User: The target is a winged helix DNA-binding protein from Erythrobacteraceae.

Target sequence: MERPRRRRGGERQLIRNPRPALPDPRLVRQILRQRQLRAKFFDGELFADPAWDILLDLTAARAEHSRVSVTSLCIASGVPPTTALRWIGQMTSAGLLERVEDESDRRRAFIALIDKAADAMARYFAEVGRLPA

Starting nanobody, numbered sequentially along the chain: QVKLQESGGGLVQPGGSLRLSCASSVPISSLFAVGWYRQAPGKQRELVAGITNTGQTAYADSVKGRFTISRDDAKNTVFLQMNSLTTEDTAVYYCNAGLRVGGGEYSYWGQGTQVTVSS

Backbone model:
């Protein structure tokens, strides 16, 4: 007896669960501005967390349906470019980021969250929204 | 199309200062990030300073404390103030800007301005 378990509407449930929605990119951008504002009042090097800032920037970009150049991501991280490139490389090796080439111009490359990392960011922000005031 | 025009380069003695300008044909508030690159003869082009549309800045270690990037939205211009110049700062300086269009970011380059630091 054969049955189509993996086809049509019913079989979609066997392949994947619905993903949580990414947060409003305006919220994520506001968080980034708040973090950047700290450097006005304190030595900004006290707060160097380029991995988190990179994740935030790429989360906002993905929610905006935009891709981010390596140059722009390095500047947005707020650390020296060689440091930013090292973190991007490490985060790529850790399976959080991917390099995406522009199909129409192979000289242009972007950095994006891998789907698993984007899902983790969406779940993180959903939990933030449930925290008590 | 975004057009970028650099100016302010020239010949300066060690210890001197220069201010570079990058004028944009579009409002710089619409550019995601603007960066200054430099390329010395025989070397790779390197990003030395950048500023985002939210004001976040980044500097290469070799210029930190000596160079300051800033923006003037009313003039559609990004500036690079270069102080305490040394011969190692001799290079062609290029302005680069990113504009987000249709799910991607396009990169635009100026033609460059020569900075020469020499006794």
């Amino acid at each position: 007896m054969e049955r189509p378990r993996r086809r049509r509407g019913g079989e979609r449930q066997l392949i994947r669960n619905p993903r949580p929605a990414l947060p409003d990119p305006r919220l994520v951008r506001q968080i980034l501005r708040q973090r950047q504002l700290r450097a006005k009042f304190f030595d900004g090097e006290l707060f160097a967390d380029p991995a988190w800032d990179i994740l935030l920037d790429l989360t906002a970009a993905r929610a905006e349906h935009s891709r981010v150049s390596v140059t722009s991501l390095c500047i947005a991280s707020g650390v020296p470019p060689t440091t930013a490139l090292r973190w991007i490389g490490q985060m790529t090796s850790a399976g959080l980021l991917e390099r995406v080439e522009d199909e129409s111009d192979r000289r242009r490359a972007f950095i994006a969250l891998i789907d698993k990392a984007a899902d983790a960011m969406a779940r993180y922000f959903a939990e933030v929204g449930r925290l008590p005031a | 199309q975004v057009k970028l025009q650099e100016s302010g380069g020239g010949l300066v003695q060690p210890g001197g200062s220069l201010r570079l300008s990058c004028a944009s044909s579009v409002p710089i508030s619409s550019l995601f990030a603007v960066g200054w690159y430099r390329q010395a003869p025989g070397k790779q082009r390197e990003l030395v300073a950048g500023i985002t549309n939210t004001g976040q800045t980044a500097y290469a270690d070799s210029v930190k404390g000596r160079f300051t990037i800033s923006r003037d939205d009313a003039k559609n211009t990004v500036f690079l103030q270069m102080n305490s110049l040394t011969t190692e700062d001799t290079a062609v300086y290029y302005c680069n800007a990113g504009l987000r269009v249709g799910g991607g970011e396009y990169s635009y380059w100026g033609q460059g301005t020569q900075v020469t630091v020499s006794s």

All structures and binding effects here are predicted by computation, not measured.

What do the swaps A58->G and Y59->F in the nanobody's CDR2 do?

Reply: Computed binding goes down sharply. A58 rests against target I75 and G78, whereas glycine, lacking the methyl group, only grazes I75. Either ring at binder position 59 just brushes target P80 and P81. The lost packing is a plausible cause, but the swaps come together, so the blame is uncertain. The starting nanobody remains the template.

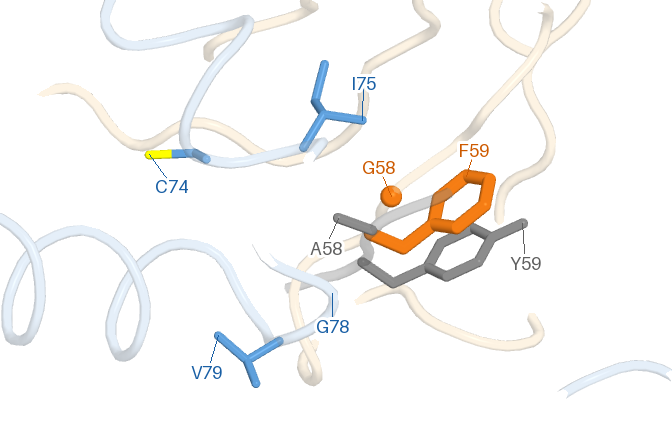
A58->G and Y59->F near target I75 and G78, with old side chains gray, new ones orange and target residues blue. Each close-up shows one of several predicted models, with close polar atoms joined by dashes; a bond that most other predictions lack is treated as absent in the text.

User: What about F32->L in CDR1?

Reply: Predicted affinity decreases steeply. The F32 ring lies against target S72, which leucine hardly reaches, and binder L47 and T52 lose their packing on target I75 and A76, respectively. Leucine is also hydrophobic, so the ring's size and flat shape probably matter.

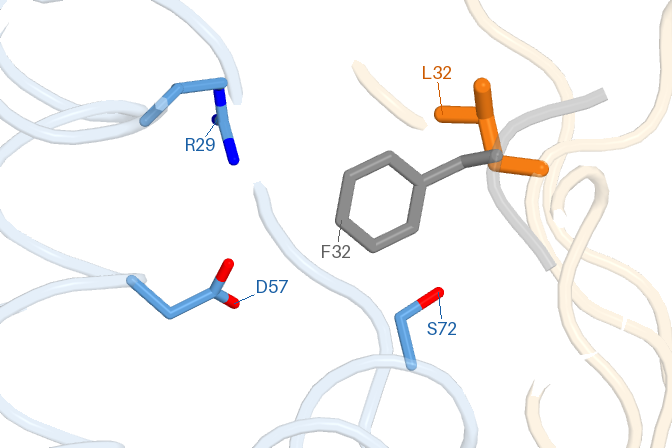
F32->L with target R29, D57 and S72.

User: And Q56->R in CDR2 with V101->A in CDR3?

Reply: The pair is predicted to be helpful and becomes the template. Like glutamine, R56 leans on target Q36 and G78, but its long, positive side chain also forms a salt bridge with target D53 and hydrogen bonds to the backbone of A76 and S77. Binder A101 skims target S66, where valine has no lasting contact. Arginine looks like the larger contributor, though neither swap is tested alone.

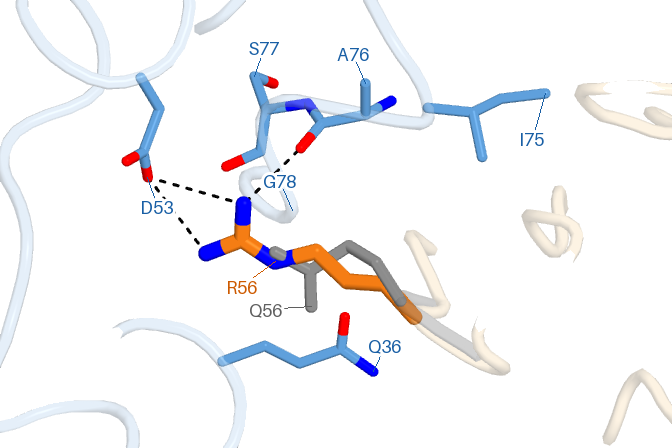
Q56->R with target Q36, D53, A76, S77 and G78.

User: How does A58->S fare on this template?

Reply: It is predicted to be very harmful. Serine trades alanine's contact with target G78 for one with I75 and hydrogen bonds to the target's V79 backbone. Meanwhile, binder T54 and R100 lose hydrogen bonds to target Q36 and S66. The spot seems to suit a small nonpolar group, even when a hydroxyl finds a partner.

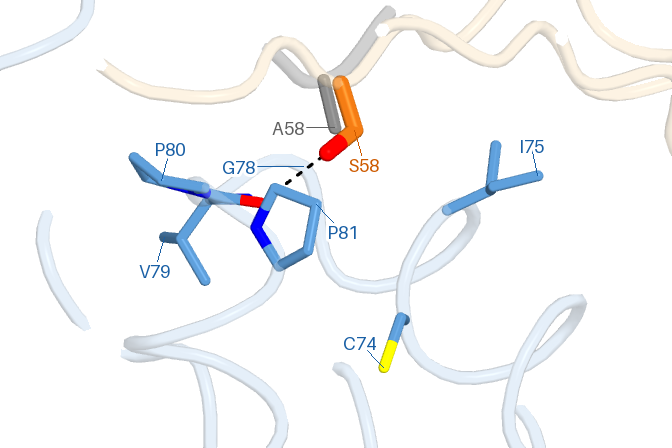
A58->S with target I75, G78 and V79.

User: Suppose F32->H is combined with A101->V?

Reply: Computed binding drops a long way. In the template, F32 covers target S72 and A76, but the smaller, more polar histidine makes no stable contact. Restoring valine removes the light touch on target S66, and binder T54 loses its hold on target R33 and Q36. Losing phenylalanine is the likelier cause, given the leucine result.

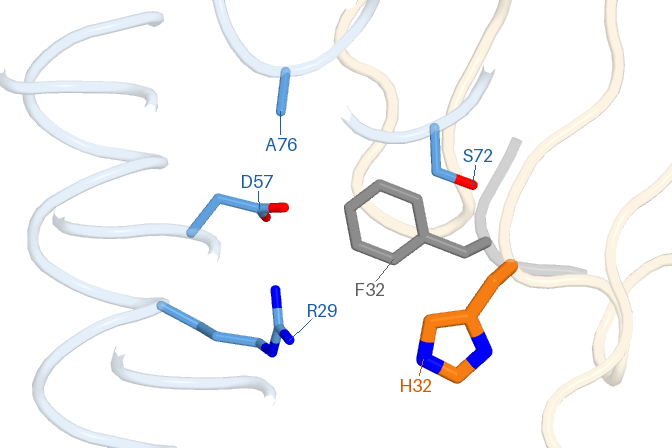
F32->H with target R29, D57, S72 and A76.

User: What happens with G35->E in CDR1 and E105->L in CDR3?

Reply: Predicted affinity decreases greatly, and the complex cannot be modelled reliably, so the new contacts are unknown. In the template, G35 sits at the edge of target I75, and E105 forms a salt bridge with target R108. Glutamate may crowd a nonpolar spot, and leucine cannot pair with a charge. Either could be responsible.

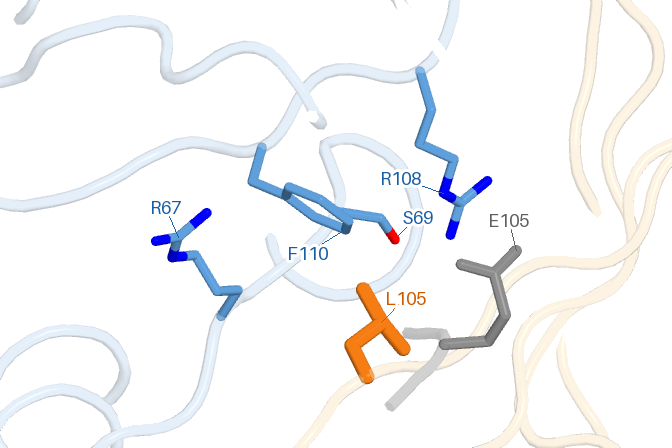
E105->L with target R67, S69, R108 and F110.

User: How about A58->E with R100->L in CDR3?

Reply: This design is predicted to be severely harmful, with no dependable binding geometry. The template's R100, although near the positive target R29, forms a salt bridge with target D57, hydrogen bonds to S72 and lies against V68. Leucine cannot supply those polar side-chain contacts, while glutamate brings bulk and charge to the spot beside target G78. Their effects cannot be separated.

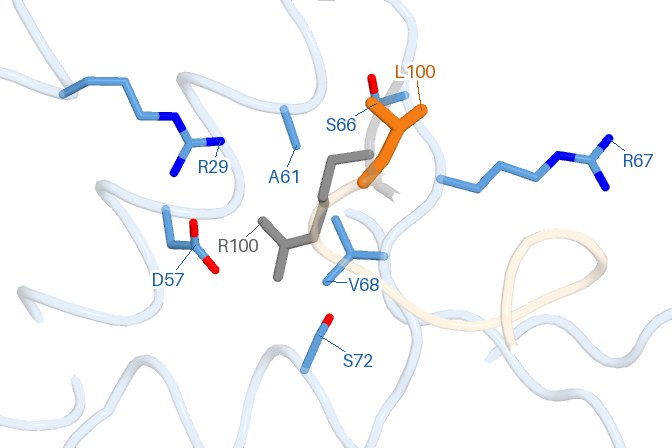
R100->L, laid onto the template's pose, with target R29, D57, V68 and S72.

User: What does A101->N do by itself?

Reply: Computed binding goes down heavily. Asparagine turns a faint contact with target S66 into a hydrogen bond, but binder F32 loses its packing on target A76, and A58 on G78. The local bond may come at the expense of the wider fit.

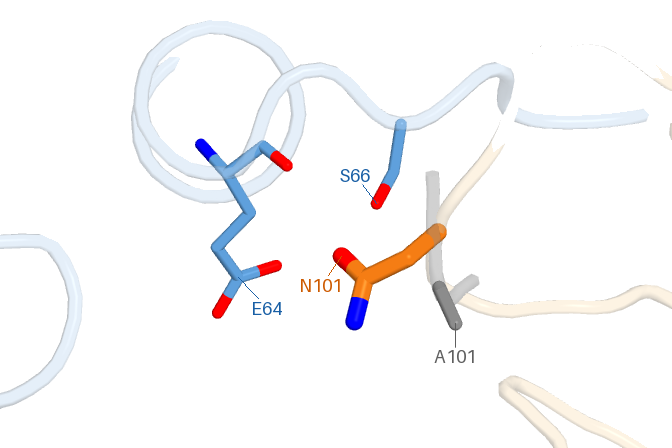
A101->N with target E64 and S66.

User: And F32->E together with R56->L?

Reply: Predicted affinity decreases, and the nanobody shifts on the target. E32 keeps contact with target S72 and hydrogen bonds to it, but gives up A76. L56 lies against target Q36 and I75, without arginine's salt bridge to D53 or its bonds to the target backbone. Both losses probably contribute.

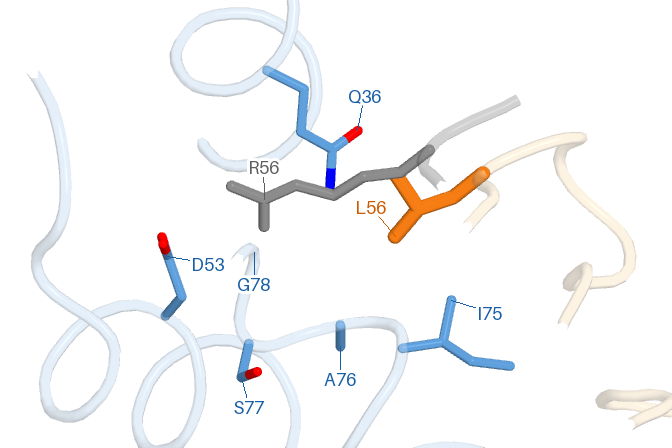
R56->L with target Q36, D53, I75, A76 and S77.

User: What if F32->H is paired with T54->N in CDR2?

Reply: Computed binding falls sharply. Histidine only grazes target S72. Threonine rests on target R33 and hydrogen bonds to Q36, while asparagine merely brushes Q36. Binder R100 also loses its salt bridge to target D57. Both designs with H32 fare badly, so T54->N need not be the cause.

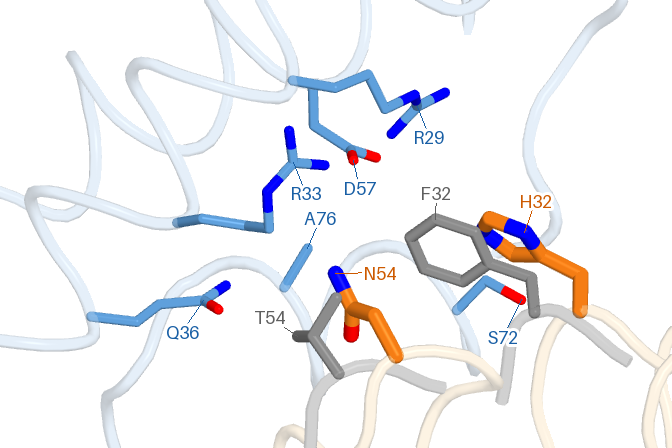
F32->H and T54->N with target R33, Q36, S72 and A76.

User: How does G98->H in CDR3 turn out?

Reply: Computed binding goes up, and this design becomes the template. Glycine has no lasting contact, whereas the histidine ring settles against target T71 and S72, and binder A58 regains target I75. Filling unused space beside these small polar residues apparently outweighs two lost hydrogen bonds, from binder Y37 to target T71 and binder R100 to target S66.

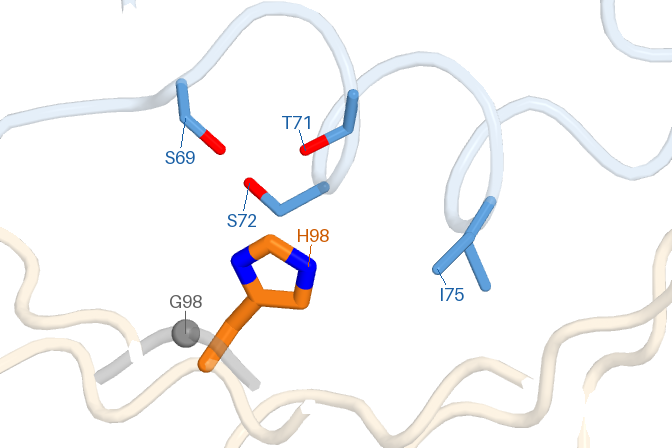
G98->H with target S69, T71, S72 and I75.

User: What about Y59->P with S107->R in CDR3?

Reply: The combination is predicted to be harmful. Binder residue 107 still lies against target R108, but arginine now puts two positive charges together. Proline keeps tyrosine's marginal contact with target P80 and P81, though it could strain the binder's backbone. Repulsion is a reasonable, unproven explanation.

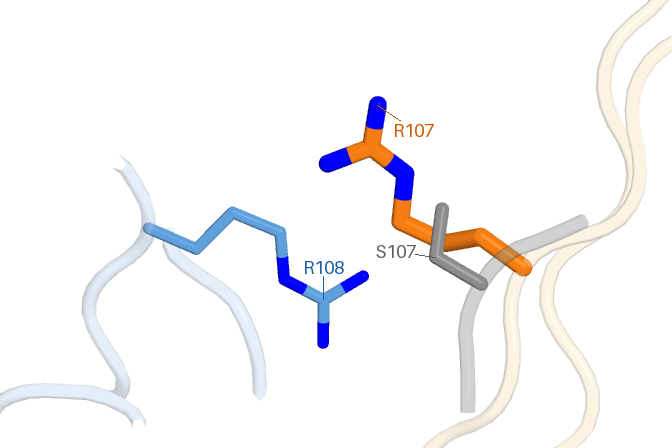
S107->R with target R108.

User: And Y106->H in CDR3?

Reply: It is predicted to be harmless, with no real gain, so the template stays. Both rings only skim target R108, which suggests little depends on this side chain.

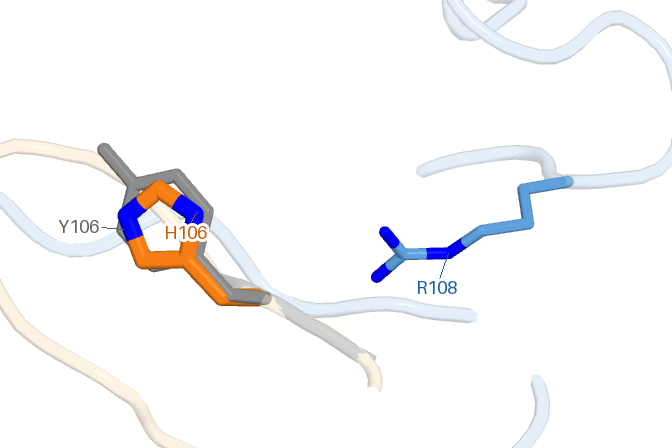
Y106->H with target R108.

User: What does T57->V in CDR2 do?

Reply: Predicted affinity is about the same, and the swap is not kept. Threonine and the similarly shaped valine both just brush target G78, so the hydroxyl seems dispensable. Next door, binder R56 gains packing on target A76 and loses its bond to the S77 backbone.

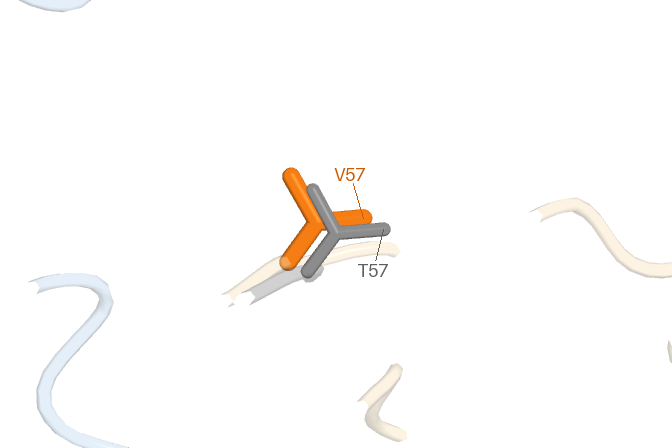
T57->V, with no target residue close enough to be drawn.

User: How about T54->A?

Reply: Computed binding holds roughly steady, and the template keeps threonine. Alanine still rests on target R33 but loses both hydrogen bonds to Q36. Those bonds apparently add little, perhaps because water can replace them.

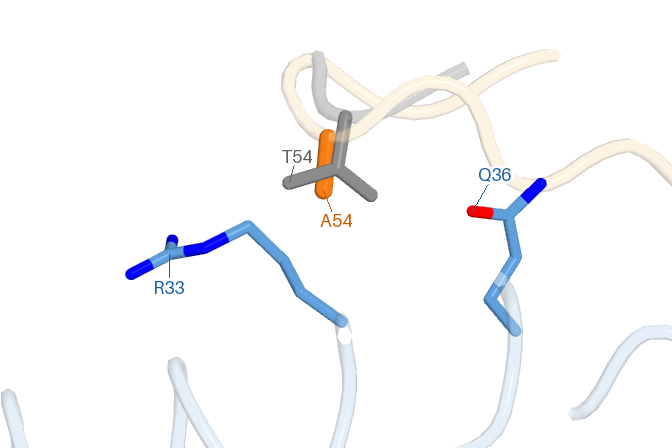
T54->A with target R33 and Q36.

User: And G55->S in CDR2?

Reply: This swap is predicted to be neutral and is not carried forward. Serine, like glycine, sits at the fringe of target Q36, and no contact changes.

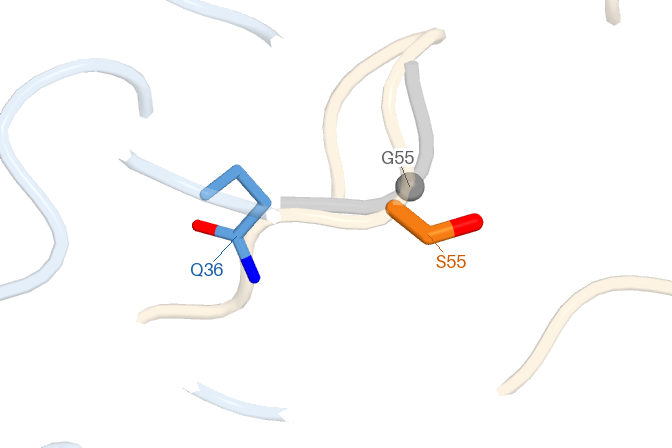
G55->S with target Q36.

User: What comes of I51->F in CDR2 with S107->G?

Reply: Predicted affinity decreases, so the template stands. Glycine gives up most of serine's contact with target R108. F51 has as little contact with target I75 as isoleucine does, while binder A33 loses its packing on that residue. The bulkier ring may rearrange the loops, or the lost serine may matter more.

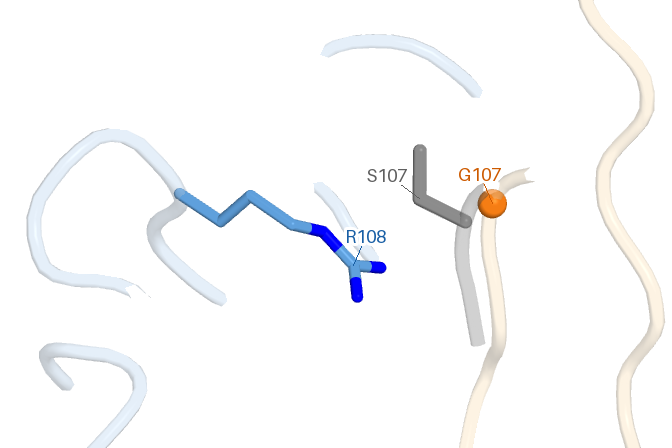
S107->G with target R108.

User: Which design is best overall?

Reply: The template carrying Q56->R, V101->A and G98->H. Its computed binding is far above that of the starting nanobody, and its interface is modelled with confidence.

Final sequence: QVKLQESGGGLVQPGGSLRLSCASSVPISSLFAVGWYRQAPGKQRELVAGITNTGRTAYADSVKGRFTISRDDAKNTVFLQMNSLTTEDTAVYYCNAHLRAGGGEYSYWGQGTQVTVSS

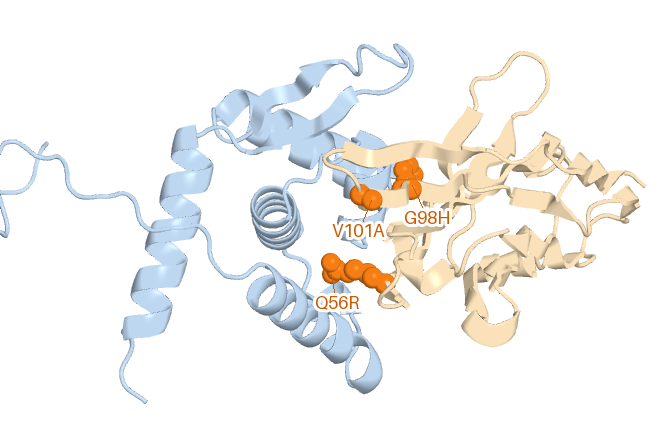
The whole final complex, with the target pale blue, the binder pale orange and side chains that differ from the start as orange spheres.

User: What does this target want from a binder?

Reply: The predictions favor close packing along the target's stretch from T71 to G78. That means phenylalanine at binder position 32 against target S72 and A76, histidine at 98 against T71 and S72, and alanine at 58 against I75 and G78. Single swaps support all three. Binder A33, L47 and T52 also cover target I75, though they are untested.

Around this patch, the models favor complementary charges: binder R56 with target D53, binder R100 with target D57, and binder E105 with target R108. The evidence is weaker here, because each is changed only alongside another swap. Alanine suits binder position 101, and serine at 107 appears worth keeping. Binder positions 54, 55, 57 and 106 each tolerate a modest swap without predicted gain.

The predictions argue against replacing the binder's F32, putting polar or bulky groups at 58, placing asparagine at 101, or exchanging the charged residues for leucine. A positive charge beside target R108 also looks unfavorable. An extra hydrogen bond is a poor guide on this surface, since the designs with S58 and N101 each add one and still lose much of their computed binding.